Designing a minibinder against an Oceanospirillaceae nucleotidyltransferase family protein

Target sequence: MSNTDAPIGVILLAAGKSERFGGDKRLAEIRQPQGTQQPMLLTTLQQIRASGLPLFVVLRPGDQQWGDALDKLSIDWGICPEAAQGMGHSLAFGVHATQHWNGWLIALADMPFIQPATYQRVAAALHQHKIVRPVLQRAAPGTGTGTGTGTGTGTDSGKTLNGHPVGFSRNYACALIQCQGDEGARRLLADNPQDVYLLPLEDEGIVQDIDRPQDC

Starting binder sequence: MEIAILSQRGIELRVYRSPNGRLQFYAYYRRSRREARVVEVPPTSREEFYRRMFRVFDEFARR

This is the structural model for those sequences.
Amino acid sequence: MSNTDAPIGVILLAAGKSERFGGDKRLAEIRQPQGTQQPMLLTTLQQIRASGLPLFVVLRPGDQQWGDALDKLSIDWGICPEAAQGMGHSLAFGVHATQHWNGWLIALADMPFIQPATYQRVAAALHQHKIVRPVLQRAAPGTGTGTGTGTGTGTDSGKTLNGHPVGFSRNYACALIQCQGDEGARRLLADNPQDVYLLPLEDEGIVQDIDRPQDC
Amino acid sequence: MEIAILSQRGIELRVYRSPNGRLQFYAYYRRSRREARVVEVPPTSREEFYRRMFRVFDEFARR
């Protein structure tokens, strides 16, 4: 496949430790709209799959049973040997495995409420922007739907919250592969504000993570 | 000592470290009898480790 035909895809970071949760957070039961329950990781996976984007899941050592489950679903995955050193290492591993892609959405396993359309919209915006950061924009009088330019510095008139997933175009492939530690991609955002397009969205899931058992 | 796994495009690559530090790569297609084993010298860096791992995977996938 040539680089001009390569897709934009999703790296799902699922290798984090659940130290504050009191158990494996990825197994936390999330109530579905139809009334059933399923594990958080599977709920997040299904939202991403419904977007139709390519998906690669990064797991940690010891996760072979999750790998077996993903194989049955025909989902690509890998075990990152350095996962314990931080999400930056996990992200670099995932980008390495998908180097032929034209862009990467960075998804977090503990954010099961992001809508499929949100993944699609972030990916679409990467065709025209080097970095896309979704922001939750609640209505503010007289401001409309935001600018779309990602330049809210100093003039932010509304109640905006930075959300996920953050997208990076192929321009950032080398930088992503070099990510380390716990900062992950945050340093790239901080060091390159001129490249960040803030995508205004109303999907509250972009700021809703699961940190404690009661959050389910 | 299994240290990494990569599963994509119907291929599974498992990476082991021998007691002498050498890397052993086992690659196979899940739905055929195609497989390969590759042994390499110890890596000198994290970058070298990943370069070898993904090179072995890509070479196997092209065959």

Every structure and binding outcome here was predicted by computer modelling, and none was measured.

1. The first candidate changed the binder at I5V, L6W, S7N and R9N. I5 had rested against target W77 and I79, L6 against target F56, S7 had hydrogen-bonded to target D71 and W77, and R9's backbone to target D76. In the prediction, the set appeared to compromise binding severely. No reliable complex emerged, so no single change could be blamed. The starting design remained the incumbent, the best so far.

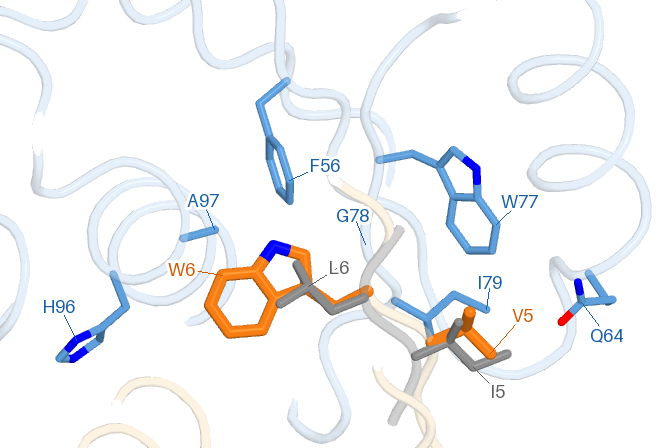
I5V and L6W near target F56, W77 and I79, with old side chains gray, new ones orange and target residues blue. The close-ups each come from a single predicted structure, whose polar contacts are dashed; the text goes by what most predictions agree on, which may be fewer bonds.

2. I5G removed the side chain lying against target W77 and I79, at a position that also made a backbone hydrogen bond with I79. The change seemed not to matter for predicted binding, and the incumbent stayed. G5 kept that bond, while binder E12 now touched target W77. The backbone pairing probably counted for more here than the side chain.

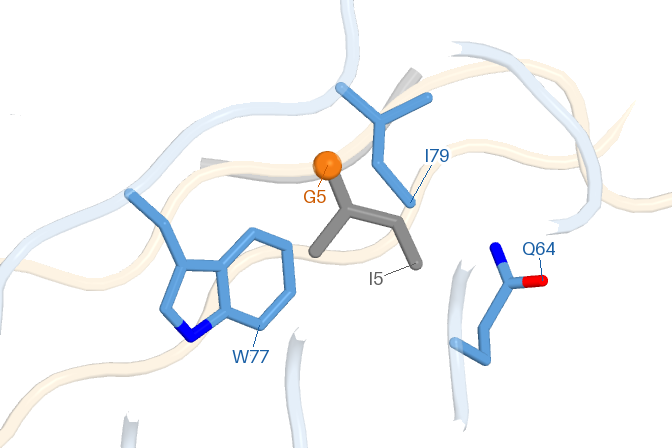
I5G beside target Q64, W77 and I79.

3. S7F replaced the small polar residue that hydrogen-bonded to target D71 and W77. When binding was modelled, the change hurt it. F7 lay against both residues and kept the backbone bond to W77, but its ring could not supply serine's side-chain hydrogen bonds. A greasy group beside the charged D71 was probably a poor fit. The change was dropped.

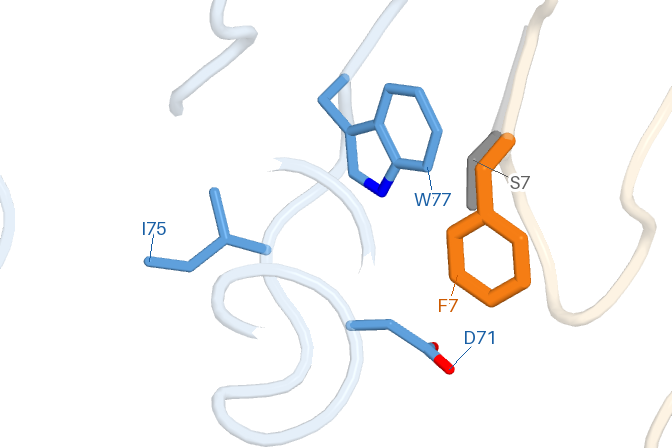
S7F beside target D71, I75 and W77.

4. S7L put a branched hydrocarbon in place of the same serine, next to target D71 and W77. The variant behaved as a badly compromised binder in the model and was discarded. It gave no trustworthy pose to inspect, but the result agreed with S7F in suggesting that hydrophobic bulk was unwelcome here.

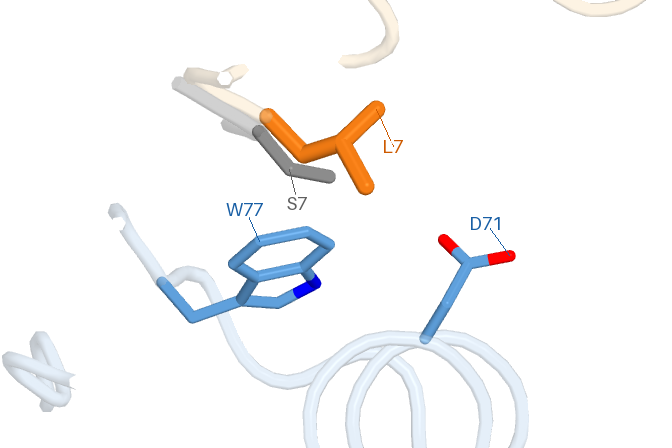
S7L with target D71 and W77.

5. Next came I3T, I5M, R9E and E12D. I3 had grazed target P81, I5 had leaned on target W77 and I79, R9's backbone had bonded to target D76, and E12 sat near the like-charged target D71. Relative to the incumbent, the set weakened the predicted association and was rejected. M5 additionally reached target Q64, but E9 lost the bond to D76, and D12 still faced D71. Adding negative charge near these target aspartates may have been costly, though no change was isolated.

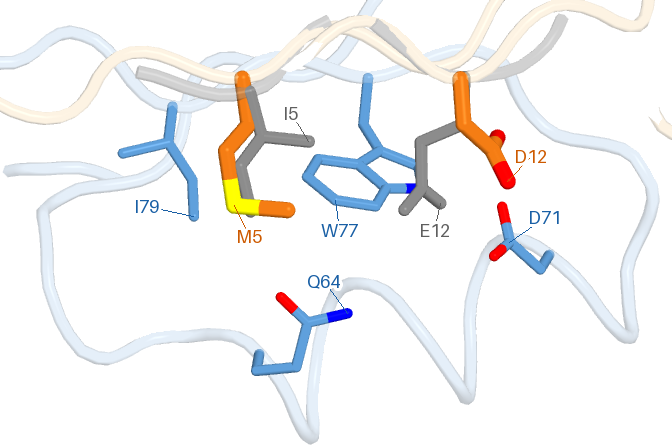
I5M and E12D with target Q64, D71, W77 and I79.

6. This candidate combined I5F, R30Y, R46H and F54I. I5 had touched target W77 and I79, R30 and R46 had formed salt bridges with target D71 and E82 respectively, and F54 had covered target F93, H96 and A97. It was predicted to perform far worse than the incumbent, which stayed. The model found no dependable arrangement. Removing both arginines opposite acidic partners was one possible cause.

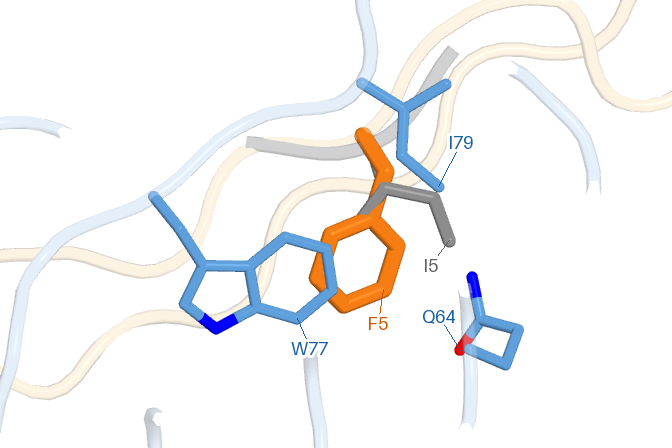
I5F near target Q64, W77 and I79.

7. I3L, S7A, E12D and R46E came together. I3 had brushed target P81, S7 had bonded to target D71 and W77, E12 had been close to D71, and R46 had met target E82 and H89. By the computed result, they appeared to damage binding heavily, and none was kept. The pose was uncertain. R46E would have turned attraction to E82 into repulsion, a plausible but untested explanation.

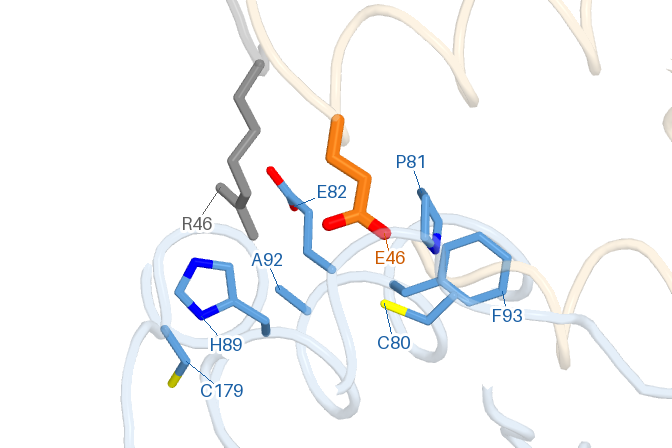
R46E, laid onto the earlier design's pose, near target P81, E82 and H89.

8. The changes were S7G, Q8L, E40L and R46P. S7 had bonded to target D71 and W77, Q8 had touched target D76 and bonded to the backbone of target A97, and R46 had met target E82 and H89. E40 had no lasting partner. The combination seemed to hurt predicted binding and was dropped. G7 kept only its backbone bond, L8 lost the A97 bond while reaching target F56, and binder L6 lost hold of F56. P46 left the interface, and proline may also have disturbed its helix.

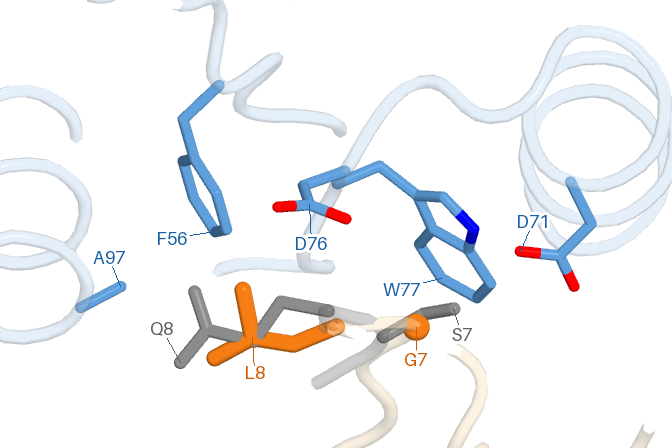
S7G and Q8L with target F56, D71, D76, W77 and A97.

9. Another candidate carried I3L, I5T, S7G and Y29R. I3 had skimmed target P81, I5 had rested on target W77 and I79, S7 had bonded to target D71 and W77, and Y29 had no regular target contact. In the modelled evaluation, the set neither helped nor hurt binding, so the incumbent stood. T5 preserved isoleucine's contacts, G7 kept the backbone bond to W77, and binder Q8 gained target F56. Serine's side-chain bonds were apparently dispensable in this setting.

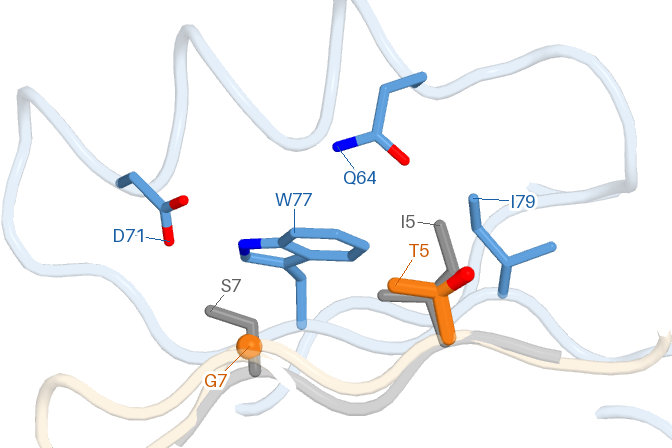
I5T and S7G beside target Q64, D71, W77 and I79.

10. E12P replaced the glutamate in the binder's second strand that sat near the negative target D71. The variant behaved as a far poorer binder in the prediction and was set aside, with no credible complex. Proline lacks the backbone NH used in strand pairing, so damage to the binder's sheet may have outweighed any relief from repulsion.

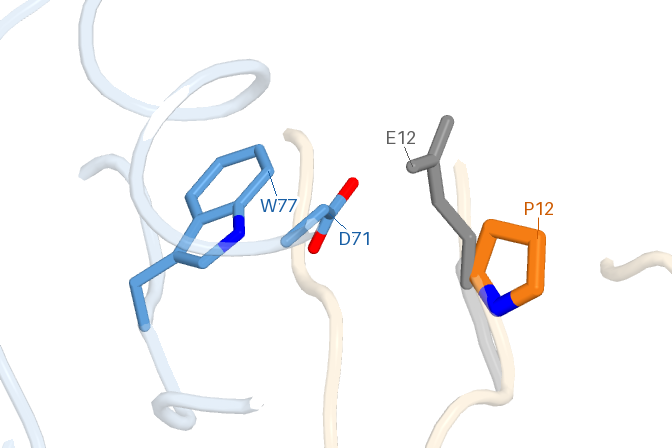
E12P near target D71 and W77.

11. F54V shrank a residue in the binder's helix that had lain across target F93, H96 and A97. Relative to the incumbent, it strengthened the predicted association, and this design took over. V54 touched H96 alone, and binder R9 lost its backbone bond to target D76. These losses did not explain the gain. Possibly the smaller side chain let the helix sit more comfortably.

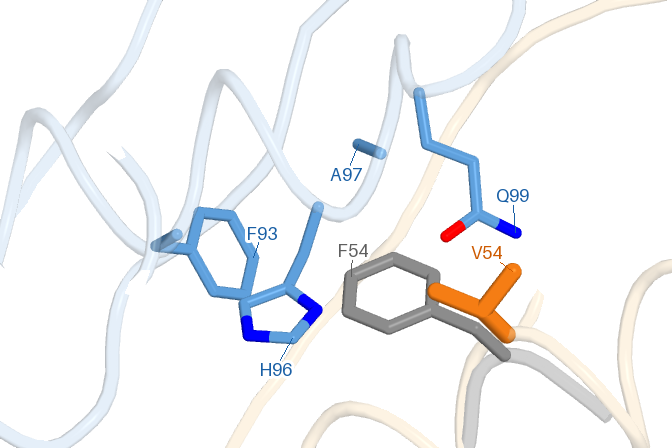
F54V facing target F93, H96, A97 and Q99.

12. E2K, A4V, R9L and R30N were made on the V54 design. E2 had hydrogen-bonded to target Q64, A4 had nestled against target P81, R9 had grazed target D76, and R30 had formed a salt bridge with target D71. The candidate was predicted to perform much worse than the incumbent and was rejected. Without a reliable pose, crowding at position 4 and the lost salt bridge remained guesses.

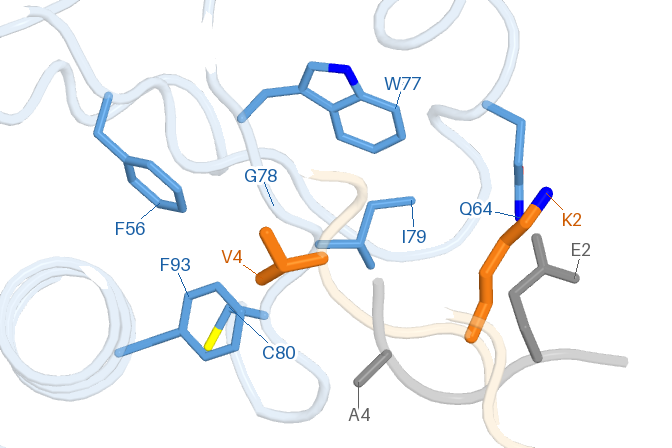
A4V and E2K, laid onto the earlier design's pose, near target Q64, W77 and I79.

13. This set was S7R, R30H, R46T and E47D. S7 had bonded to target D71 and W77, R30 had paired with D71, R46 had met target E82, H89 and C179, and E47 had brushed target I177. In the model it appeared neutral for binding, leaving the incumbent in place. H30 let go of the target, but R7 took over the salt bridge to D71. T46 hydrogen-bonded to E82, and D47 to target H96. These substitutes probably offset the losses, and position 7 evidently had room for a long, positively charged side chain.

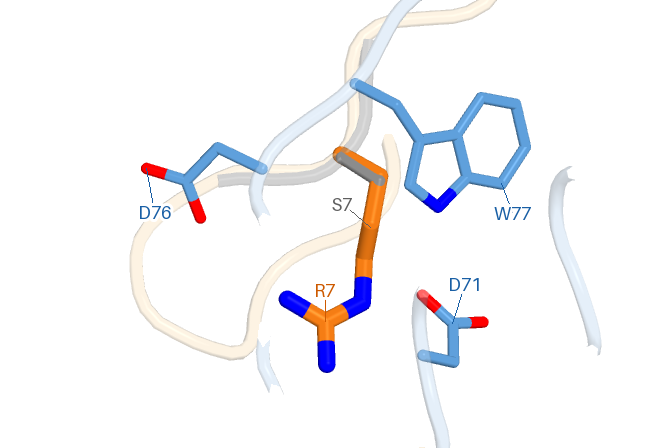
S7R with target D71, D76 and W77.

14. I3V, L6Y, S7N and V54T followed. I3 had lightly touched target P81, L6 had sat against target F56 and F93, S7 had bonded to target D71 and W77, and V54 had contacted target H96. The changes seemed to hurt predicted binding greatly and were discarded. No convincing complex formed. As in candidate 1, an aromatic residue at 6 came with asparagine at 7, so their effects could not be separated.

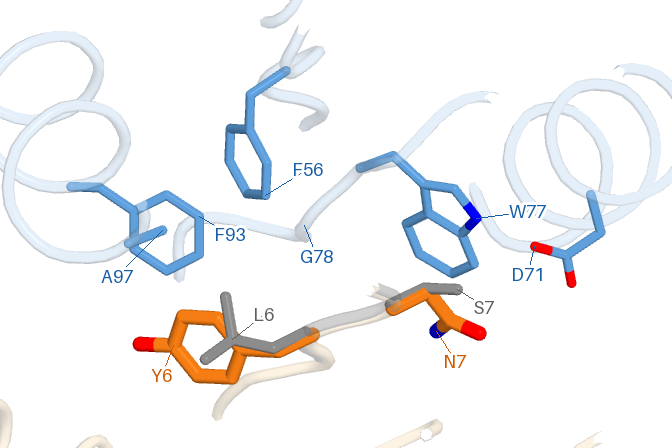
L6Y and S7N near target F56, D71, W77 and F93.

15. A4S, I5T, E47L and R51E were tried together. A4 had rested on target P81 and I5 on target W77 and I79, while E47 and R51 had just reached target I177 and H96 respectively. When binding was computed, the set helped, and it became the incumbent. S4 added a hydrogen bond to the backbone of I79, and T5 kept the existing contacts. L47 settled against target Q178 and E51 against H96, while binder Y50 gained packing with target E82. Binder E2 lost its bond to target Q64. Closer contact along both strand and helix may explain the gain, but the credit belonged to the group.

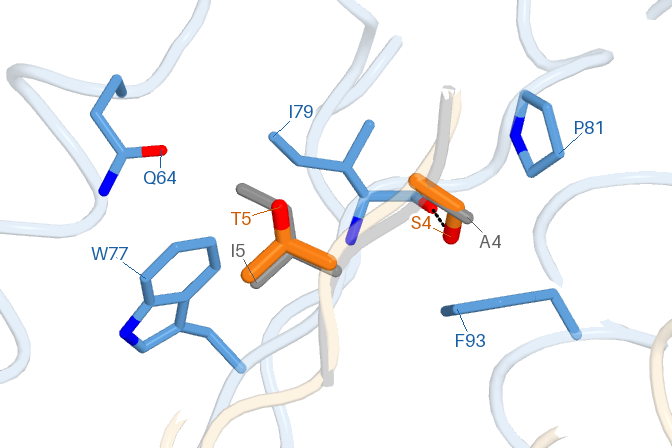
I5T and A4S beside target W77, I79 and P81.

16. I3V, R30Q, L47N and M53F were applied to that design. I3 had skimmed target I79 and P81, R30 had paired with target D71, L47 had leaned on target Q178, and M53 on target F93. The variant behaved as a much weaker binder in the model, and the incumbent held. Q30 reduced the salt bridge to a hydrogen bond, N47 only grazed its neighbours, and F53 still touched F93. Binder Y50 lost its hydrogen bond and packing with target E82. Together these losses probably outweighed binder R46's new bonds to the target backbone.

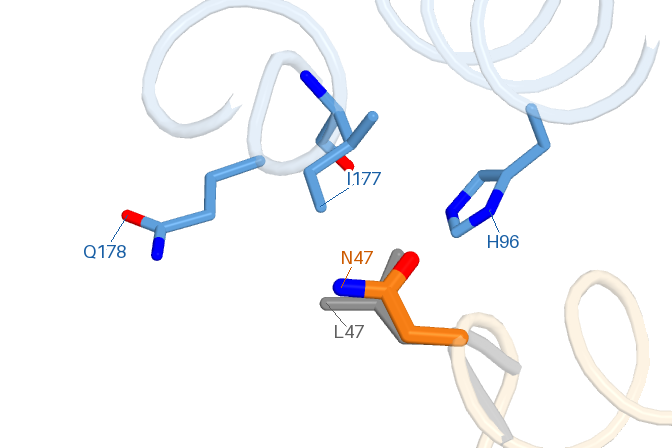
L47N near target H96, I177 and Q178.

The best design overall was candidate 15, which carried A4S, I5T, E47L, R51E and the earlier F54V. Its modelled interface was confident, and it was predicted to bind far better than the start.

Final binder sequence: MEISTLSQRGIELRVYRSPNGRLQFYAYYRRSRREARVVEVPPTSRLEFYERMVRVFDEFARR

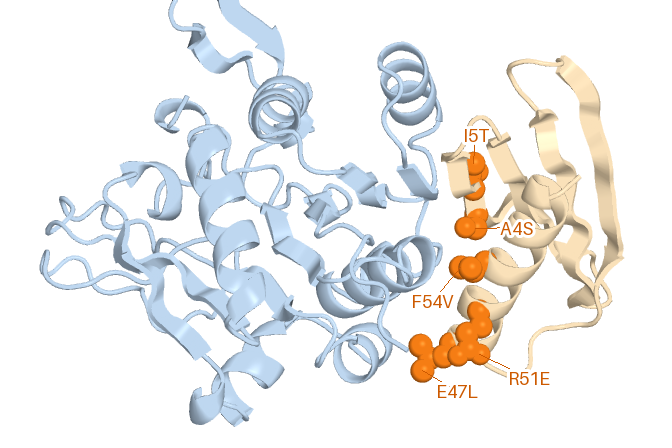
The whole final complex, with the target pale blue, the binder pale orange and side chains that differ from the start as orange spheres.

For this target, the predictions favored a binder strand whose backbone at positions 5 and 7 paired with target I79 and W77. Position 5 needed little side chain, accepting glycine or threonine. Serine at 4 added a hydrogen bond, and leucine at 6 covered target F56. Position 7 suited serine, with glycine or arginine tolerated in some combinations. An arginine facing target D71, from position 30 or 7, was present in every design that matched or beat its incumbent.

On the binder's helix, the predictions favored valine over phenylalanine at 54, the only improvement traced to a single change. Y50 spanned target P81, E82, A92, F93 and H96, with M53 against F93, though neither was tested alone. L47 and E51 belonged to an improving set, and position 46 fared best with arginine or threonine facing target E82.

The clearest things to avoid were bulky hydrophobic residues at 7 and proline at 12. Aromatics at 6 and glutamate or proline at 46 were also suspect, but appeared only alongside other changes.